Biochemist: The target is an endonuclease domain-containing protein from Maricaulis sp.

Its sequence is: MSNSSVRLSDPSSARDSRPRRYQDARIALWKRICARQLGGYDFRPDAVIAGHTVDFACETAHLAIDIHSGDTAEAAVFDEARIADIEASGYLVLHIWQNDILHEPDKLMPMIARALTWRGSDPDADGRAPG

The starting binder is this nanobody: QVQLVESGGGSVQAGGSLRLSCAASGTTSSLKSMGWFRQAPGKEREGVAALRTRGGATYYADSVKGRFTVSLDNAKNTVYLQMNSLKPEDTALYYCAAQTSYGYFPGFDDNIDYWGQGTQVTVSA

Predicted structure:
């Protein structure tokens, strides 16, 4: 693992050198989800879940976001064991293509918001509360 | 390459229960998510519940959370929807759905690769 998220830091360190398009997509998505601006949900960059670092996570909705550099799902290589570990801990991993962030963010944001709602409506997860 | 066949629909009174089944056949090892959508007459089709076929994570629409349970029998390639505490507003044609990719949340229908024919659920007051 040699990718890097120089602007956002990637503490998994084996990913210290990442392509520029990935870095641009990561920044672009953060600008749209930070500060509770997507449905009031709070996201943390570089969250660690079940020993795995994800690009972003919303703890109250138990939703993790991984950004993928491939152009299509058919070209992607997924780490099945990592996905299973994260999801066994109660999180949904939402896999988002960097090109969708860069080129179709207005279509993408409602999809993320719906996923948050389906996760965030779990009374126990949300009711533990932020207070 | 994958066929989905629903069964188990029917009529019940409010407060009753039904269990839907969706048998998958064909190249089922490629499936990443399976789930259920529903469409009431004159309304948009909406996601109901879904699961990841590996890891078992489940997801429920707000309107059914706590009342419906989705589950998978891997040996039979069959997903189930256990519907309890049924209400008249649950009346709809219920569709099984499946995805071959991880891309987006499994409840969104513009990412669905395979649809079943639907099974009717009717809940009388």
């Amino acid at each position: 693992m040699s990718n890097s998220s120089v602007r956002l830091s990637d503490p998994s360190s084996a990913r210290d050198s990442r392509p520029r398009r990935y870095q641009d997509a990561r920044i672009a998505l953060w600008k749209r989800i930070c500060a509770r601006q997507l449905g009031g949900y709070d996201f943390r960059p570089d969250a660690v879940i079940a020993g795995h670092t994800v690009d972003f996570a919303c703890e109250t909705a138990h939703l993790a976001i991984d950004i993928h550099s491939g152009d299509t799902a058919e070209a992607a290589v997924f780490d099945e064991a990592r996905i299973a570990d994260i999801e066994a801990s109660g999180y949904l991993v939402l896999h988002i293509w960097q090109n969708d962030i860069l080129h179709e963010p207005d279509k993408l944001m409602p999809m993320i918001a719906r996923a948050l709602t389906w996760r965030g409506s779990d009374p126990d997860a949300d009711g533990r509360a932020p207070g | 390459q994958v066929q989905l066949v629903e069964s188990g629909g029917g009529s019940v009174q409010a407060g009753g229960s039904l269990r839907l089944s969706c048998a998958a056949s064909g190249t089922t090892s490629s499936l990443k998510s399976m789930g259920w959508f529903r469409q009431a007459p004159g309304k948009e089709r909406e996601g109901v519940a879904a699961l990841r076929t590996r890891g078992g994570a489940t997801y429920y629409a707000d309107s059914v959370k706590g009342r419906f349970t989705v589950s998978l029998d891997n040996a039979k390639n069959t997903v189930y929807l256990q519907m309890n505490s049924l209400k008249p507003e649950d009346t709809a044609l219920y569709y099984c759905a499946a995805q071959t990719s991880y891309g987006y949340f499994p409840g969104f229908d513009d990412n669905i690769d395979y649809w079943g024919q639907g099974t009717q659920v009717t809940v009388s007051a």

Every structure and binding outcome here comes from computation, not experiment.

What happens when binder phenylalanine 108, in CDR3, is mutated to serine?

Structural biologist: The variant ranks far higher and becomes the parent sequence. Phe108 lies against target Met111 and Arg114, whereas serine makes no lasting contact. The binder shifts, its Arg54 gaining a salt bridge to target Glu80 and its Tyr59 a hydrogen bond to the target's Tyr91 backbone. The bulky ring may have prevented this seating.

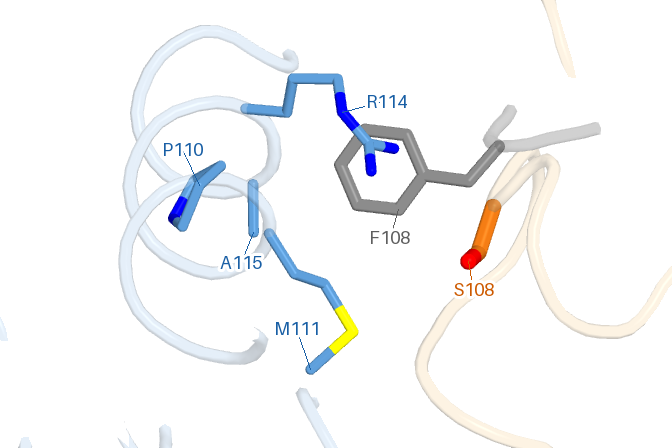
Phenylalanine 108 (gray) to serine (orange), with target residues including Met111 and Arg114 in blue. In every panel, a dashed line is a polar contact in that particular model; the discussion ignores those that don't recur across predictions.

Biochemist: And its neighbor, glycine 107 to methionine?

Structural biologist: That is predicted to bind far more weakly. Glycine only grazes target Trp118, while methionine reaches target Met111, Arg114 and Ala115. But the binder moves, losing the bonds its Arg54 and Tyr59 have just gained, which probably outweighs the added packing.

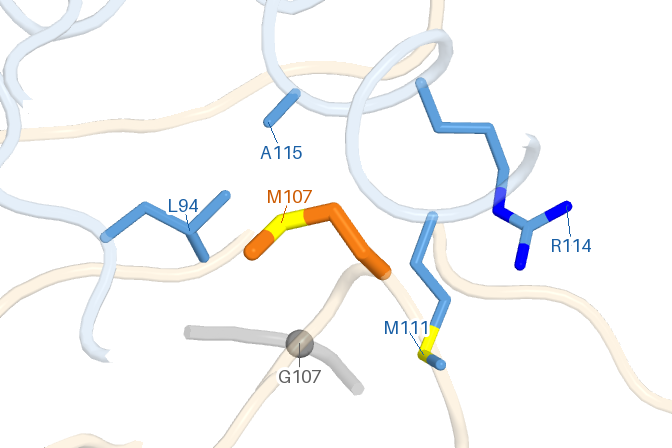
Glycine 107 to methionine near target Met111, Arg114 and Ala115, with the old binder overlaid on the new pose.

Biochemist: What about tyrosine 104 to glycine with proline 106 to phenylalanine?

Structural biologist: It ranks about level, so the parent sequence stays. Position 104 gives up target Trp97, Asp100 and Met111 but keeps its backbone hydrogen bond to target His95. Position 106 loses target Leu92. Neither original side chain seems essential.

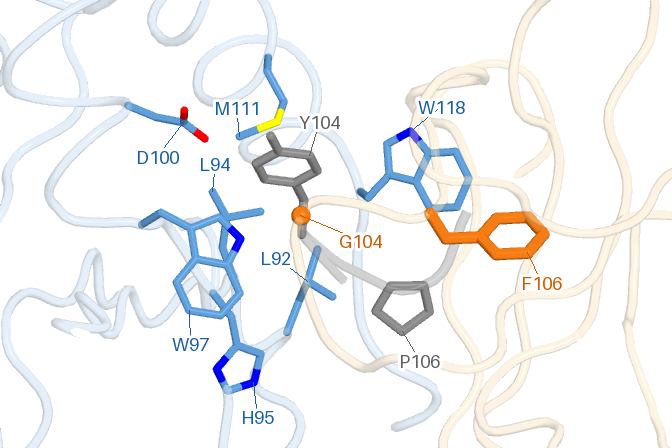
Tyrosine 104 to glycine and proline 106 to phenylalanine, near target Leu92, His95 and Trp97.

Biochemist: Arginine 52 to histidine in CDR2, with phenylalanine 105 to aspartate in CDR3?

Structural biologist: This comes out far behind in the prediction, with no reliable placement on the target. In the parent sequence, Arg52 forms a salt bridge with target Glu87, and Phe105 covers target Leu92, Leu94, Met111, Ala115 and Trp118. Losing that bridge or burying a charge in that hydrophobic patch could each be costly.

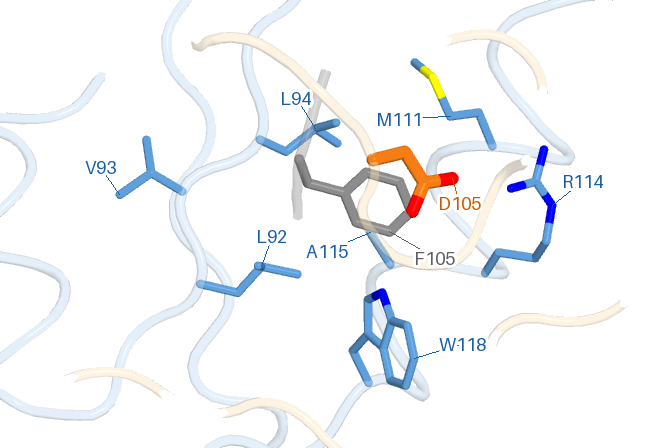
Phenylalanine 105 to aspartate, overlaid on the earlier pose, near target Leu92, Leu94 and Trp118.

Biochemist: How does tyrosine 102 to arginine, in CDR3, fare?

Structural biologist: It is a much poorer predicted binder. Like tyrosine, arginine touches target Phe78 and Ile83. It also forms a salt bridge with target Glu80, but binder Lys32 loses its own, so the new charge may merely compete with an existing one.

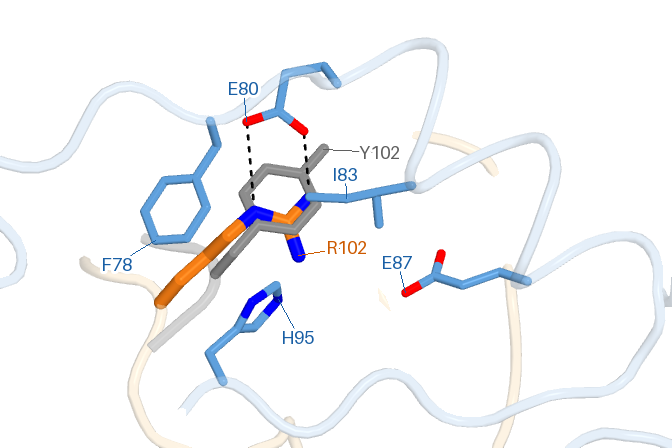
Tyrosine 102 to arginine, beside target Phe78, Glu80 and Ile83.

Biochemist: And tyrosine 102 to isoleucine with tyrosine 104 to isoleucine?

Structural biologist: The pair is far inferior by the score. Ile102 keeps the old contacts and adds target His95, while Ile104 loses target Trp97 and Asp100. The binder's Arg54 salt bridge and Tyr59's bond to target Tyr91 also disappear, suggesting that hydrophobic packing alone cannot preserve the arrangement.

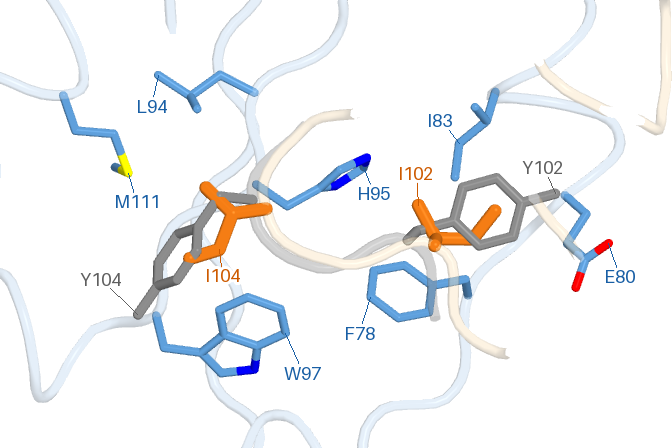
Tyrosines 102 and 104 to isoleucine, near target Phe78, His95 and Met111.

Biochemist: What does arginine 54 to asparagine do in CDR2?

Structural biologist: It ranks lower. Arginine rests against target Glu80 and pairs with its charge, whereas the shorter, neutral asparagine has no stable partner. Other contacts are unchanged, which points to that interaction as useful.

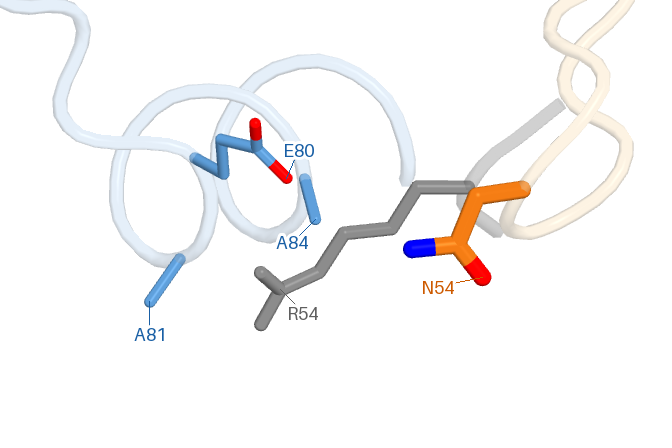
Arginine 54 to asparagine, near target Glu80, Ala81 and Ala84.

Biochemist: And arginine 52 to asparagine?

Structural biologist: Predicted binding is far weaker. Asparagine still touches target Glu87, but a hydrogen bond replaces the salt bridge. Binder Tyr59 also switches its hydrogen bond from target Tyr91 to Glu87. A neutral partner seems a poor substitute for the positive charge.

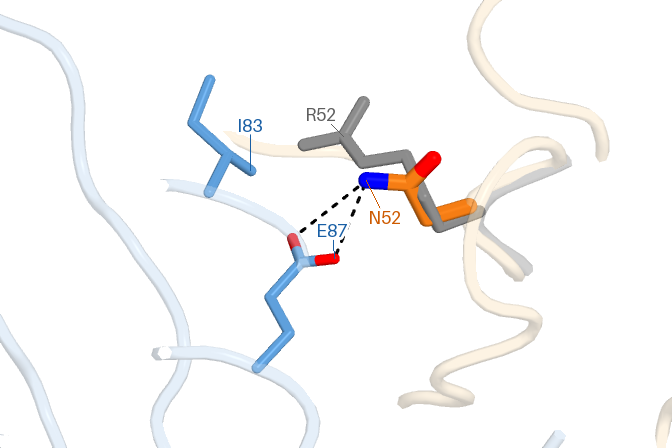
Arginine 52 to asparagine, beside target Ile83 and Glu87.

Biochemist: Alanine 57 to leucine in CDR2, together with glycine 107 to leucine?

Structural biologist: That variant ranks far lower. The small originals hardly reach the target, whereas Leu57 meets its Glu87, Gly90 and Leu92, and Leu107 its Trp118. The binder shifts and again loses the Arg54 salt bridge and Tyr59 hydrogen bond. Either leucine could be crowding the interface.

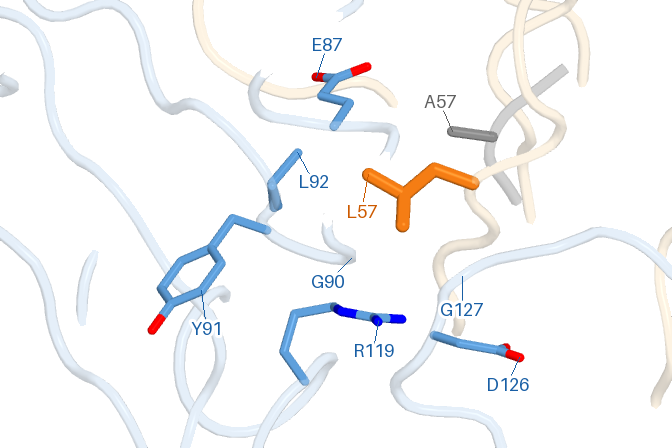
Alanine 57 to leucine, near target Glu87, Gly90 and Leu92.

Biochemist: What about glycine 103 to arginine with tyrosine 104 to glycine?

Structural biologist: This is predicted to bind more tightly and becomes the parent sequence. Gly103 only skims the target, but Arg103 lies against its Ala73 and Trp97. Gly104 sheds the tyrosine's side-chain contacts and keeps the backbone bond to target His95. Binder Tyr102 and Ser108 pick up target His95 and Met111, respectively. Arginine may use room the tyrosine vacates, though neither mutation appears alone.

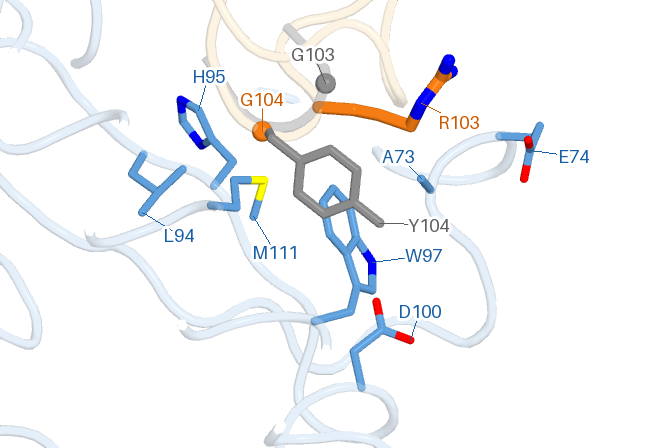
Glycine 103 to arginine and tyrosine 104 to glycine, near target Ala73, His95 and Trp97.

Biochemist: Arginine 54 to leucine with glycine 55 to serine?

Structural biologist: The prediction is essentially unchanged, and the mutations are not kept. Leucine touches target Glu80 without the salt bridge. Ser55, unlike glycine, meets target Ala84 and hydrogen-bonds to target Glu87, perhaps offsetting the loss.

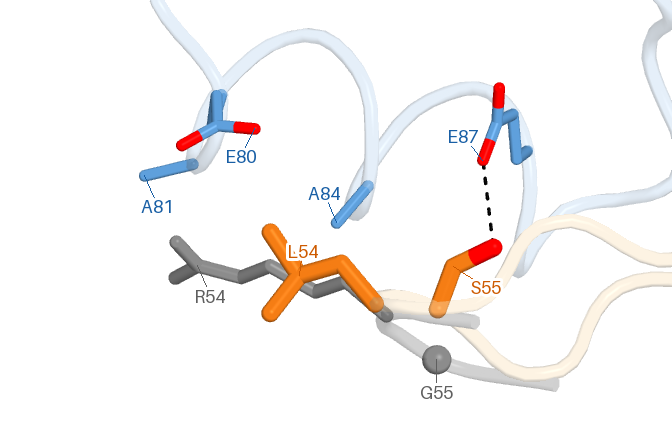
Arginine 54 to leucine and glycine 55 to serine, near target Glu80, Ala84 and Glu87.

Biochemist: And arginine 54 to alanine, with isoleucine 112 to tyrosine in CDR3?

Structural biologist: It comes out behind in the prediction. Ala54 loses target Glu80 and Ala81, and binder Tyr102 loses its hydrogen bond to Glu80. Neither residue at 112 engages the target consistently, so position 54 is the likelier, though unproven, cause.

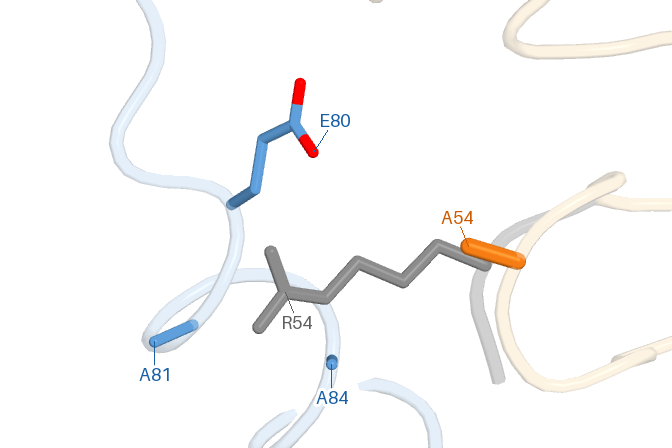
Arginine 54 to alanine, near target Glu80 and Ala81.

Biochemist: How about tyrosine 59 to histidine in CDR2, with tyrosine 102 to asparagine?

Structural biologist: That is a poorer predicted binder. His59 gains hydrogen bonds to target Glu87 and Arg119 but loses target Tyr91 and Gly120. Asn102 lets go of target Glu80 and Ile83. The new polar contacts apparently cannot replace what the tyrosines provide.

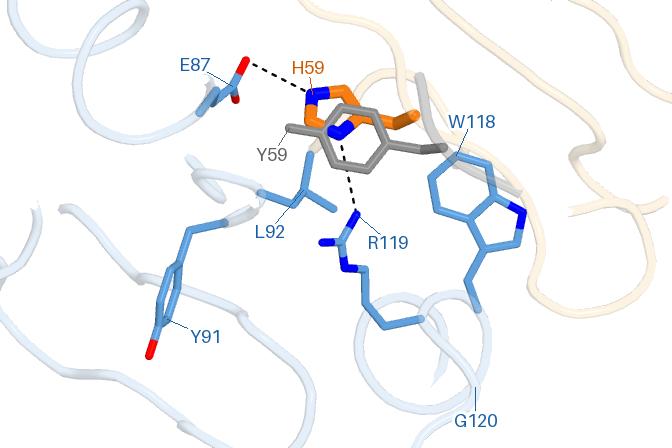
Tyrosine 59 to histidine, among target Glu87, Tyr91 and Arg119.

Biochemist: Phenylalanine 105 to leucine with glycine 107 to leucine?

Structural biologist: It is inferior by the score. Leu105 retains only target Arg114 and Ala115 from the ring's broad footprint. Leu107 presses on target Trp118, but binder Gly104 loses its backbone bond to target His95. Either mutation may contribute.

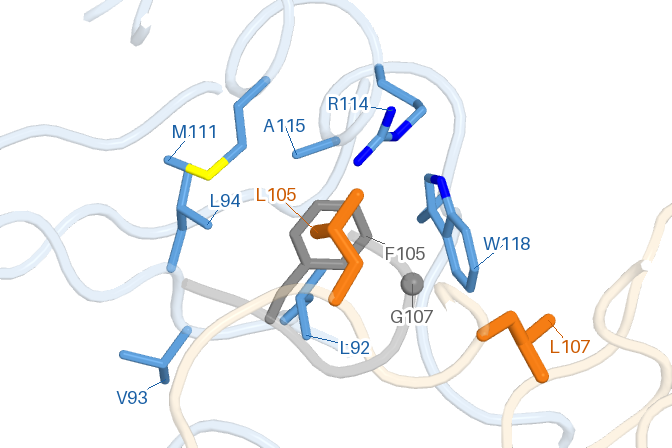
Phenylalanine 105 and glycine 107 to leucine, near target Arg114, Ala115 and Trp118.

Biochemist: What if glycine 104 to serine accompanies phenylalanine 105 to leucine?

Structural biologist: The variant ranks far lower. Ser104 loses the bond to target His95, and Leu105 loses target Met111 and Arg114. The binder repositions, and its Arg54 salt bridge breaks. Isoleucine and tyrosine both keep the His95 bond, so simply having a side chain at 104 does not explain this.

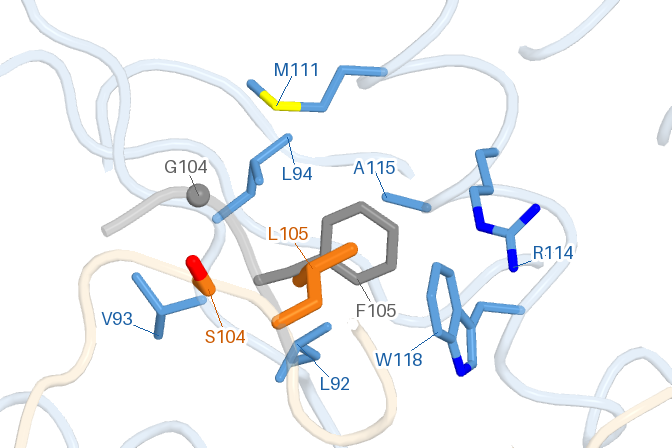
Glycine 104 to serine and phenylalanine 105 to leucine, near target Leu92, Leu94 and Met111.

Biochemist: And glycine 107 to aspartate?

Structural biologist: It is predicted to bind much more weakly. Aspartate contacts target Trp118 more fully and forms a salt bridge with target Arg114. However, binder Ala50 loses Trp118, and binder Arg54 loses target Glu80. Again, a side chain here seems to gain local contacts at the expense of others.

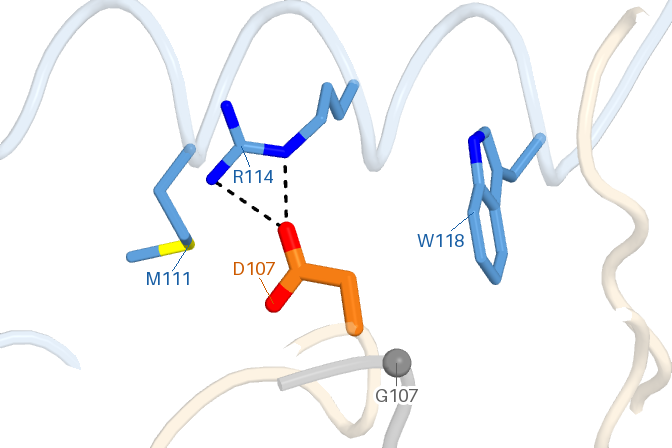
Glycine 107 to aspartate near target Arg114 and Trp118, with the old binder overlaid on the new pose.

Biochemist: Tyrosine 59 to tryptophan with phenylalanine 105 to serine?

Structural biologist: This falls far behind in the prediction. Trp59 packs broadly but lacks the hydrogen bond to target Tyr91. Ser105 merely brushes target Leu92 and Leu94. Uncovering the hydrophobic patch is a plausible cost, although the two effects cannot be separated.

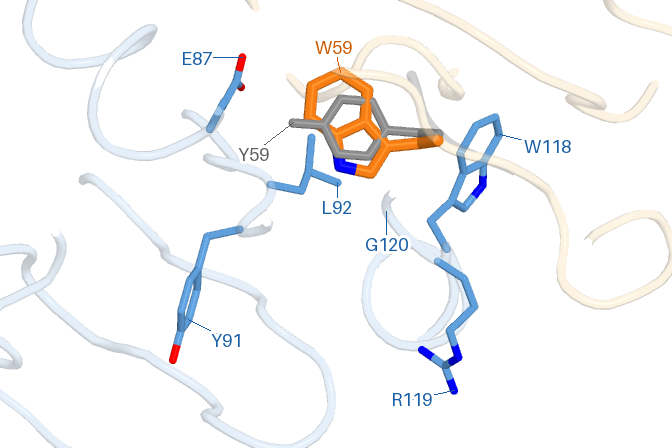
Tyrosine 59 to tryptophan, among target Tyr91, Leu92 and Trp118.

Biochemist: What about arginine 52 to asparagine with tyrosine 59 to serine?

Structural biologist: It ranks lower. Asn52 trades the salt bridge with target Glu87 for a hydrogen bond, and Ser59 keeps only target Trp118. The binder settles differently, without its Arg54 salt bridge, and new contacts from its Gly47 and Ala61 to Trp118 apparently fail to compensate.

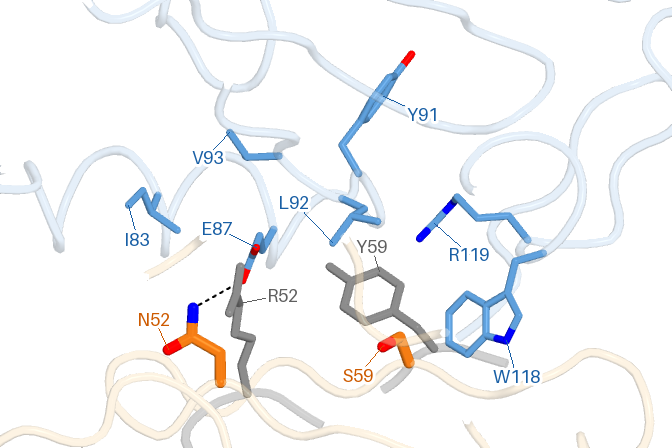
Arginine 52 to asparagine and tyrosine 59 to serine, near target Glu87, Tyr91 and Trp118.

Biochemist: Which design is best overall?

Structural biologist: The one carrying phenylalanine 108 to serine, glycine 103 to arginine and tyrosine 104 to glycine. It ranks far higher than the start, and its interface is confidently predicted.

Its sequence is: QVQLVESGGGSVQAGGSLRLSCAASGTTSSLKSMGWFRQAPGKEREGVAALRTRGGATYYADSVKGRFTVSLDNAKNTVYLQMNSLKPEDTALYYCAAQTSYRGFPGSDDNIDYWGQGTQVTVSA

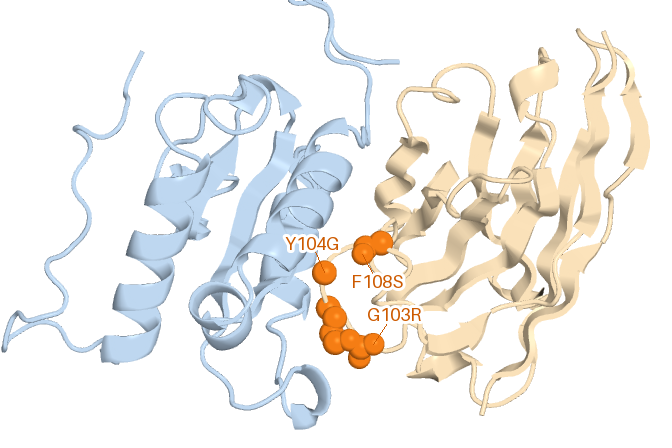
The final complex, with the target pale blue, the binder pale orange and the mutated side chains as orange spheres.

Biochemist: So what does this target want from a binder?

Structural biologist: The predictions favor positive side chains facing its glutamates: binder Arg52 at target Glu87, and binder Lys32 and Arg54 at target Glu80. Position 54 has some latitude, since leucine is tolerated alongside Ser55.

They also favor three aromatic binder residues, though much of that evidence comes from paired mutations. Phe105 covers the target's hydrophobic patch around Leu92, Leu94 and Trp118. Tyr59 and Tyr102 combine packing with hydrogen bonds, to the target's Tyr91 backbone and Glu80 respectively. Nearby, a long Arg103 against target Trp97 goes well with a Gly104 whose backbone pairs with target His95.

Binder positions 107 and 108 fare best small, as glycine and serine. The predictions discourage bulk there, removing the charge at 52, replacing the rings at 59, 102 and 105, and adding salt bridges that displace those already holding target Glu80.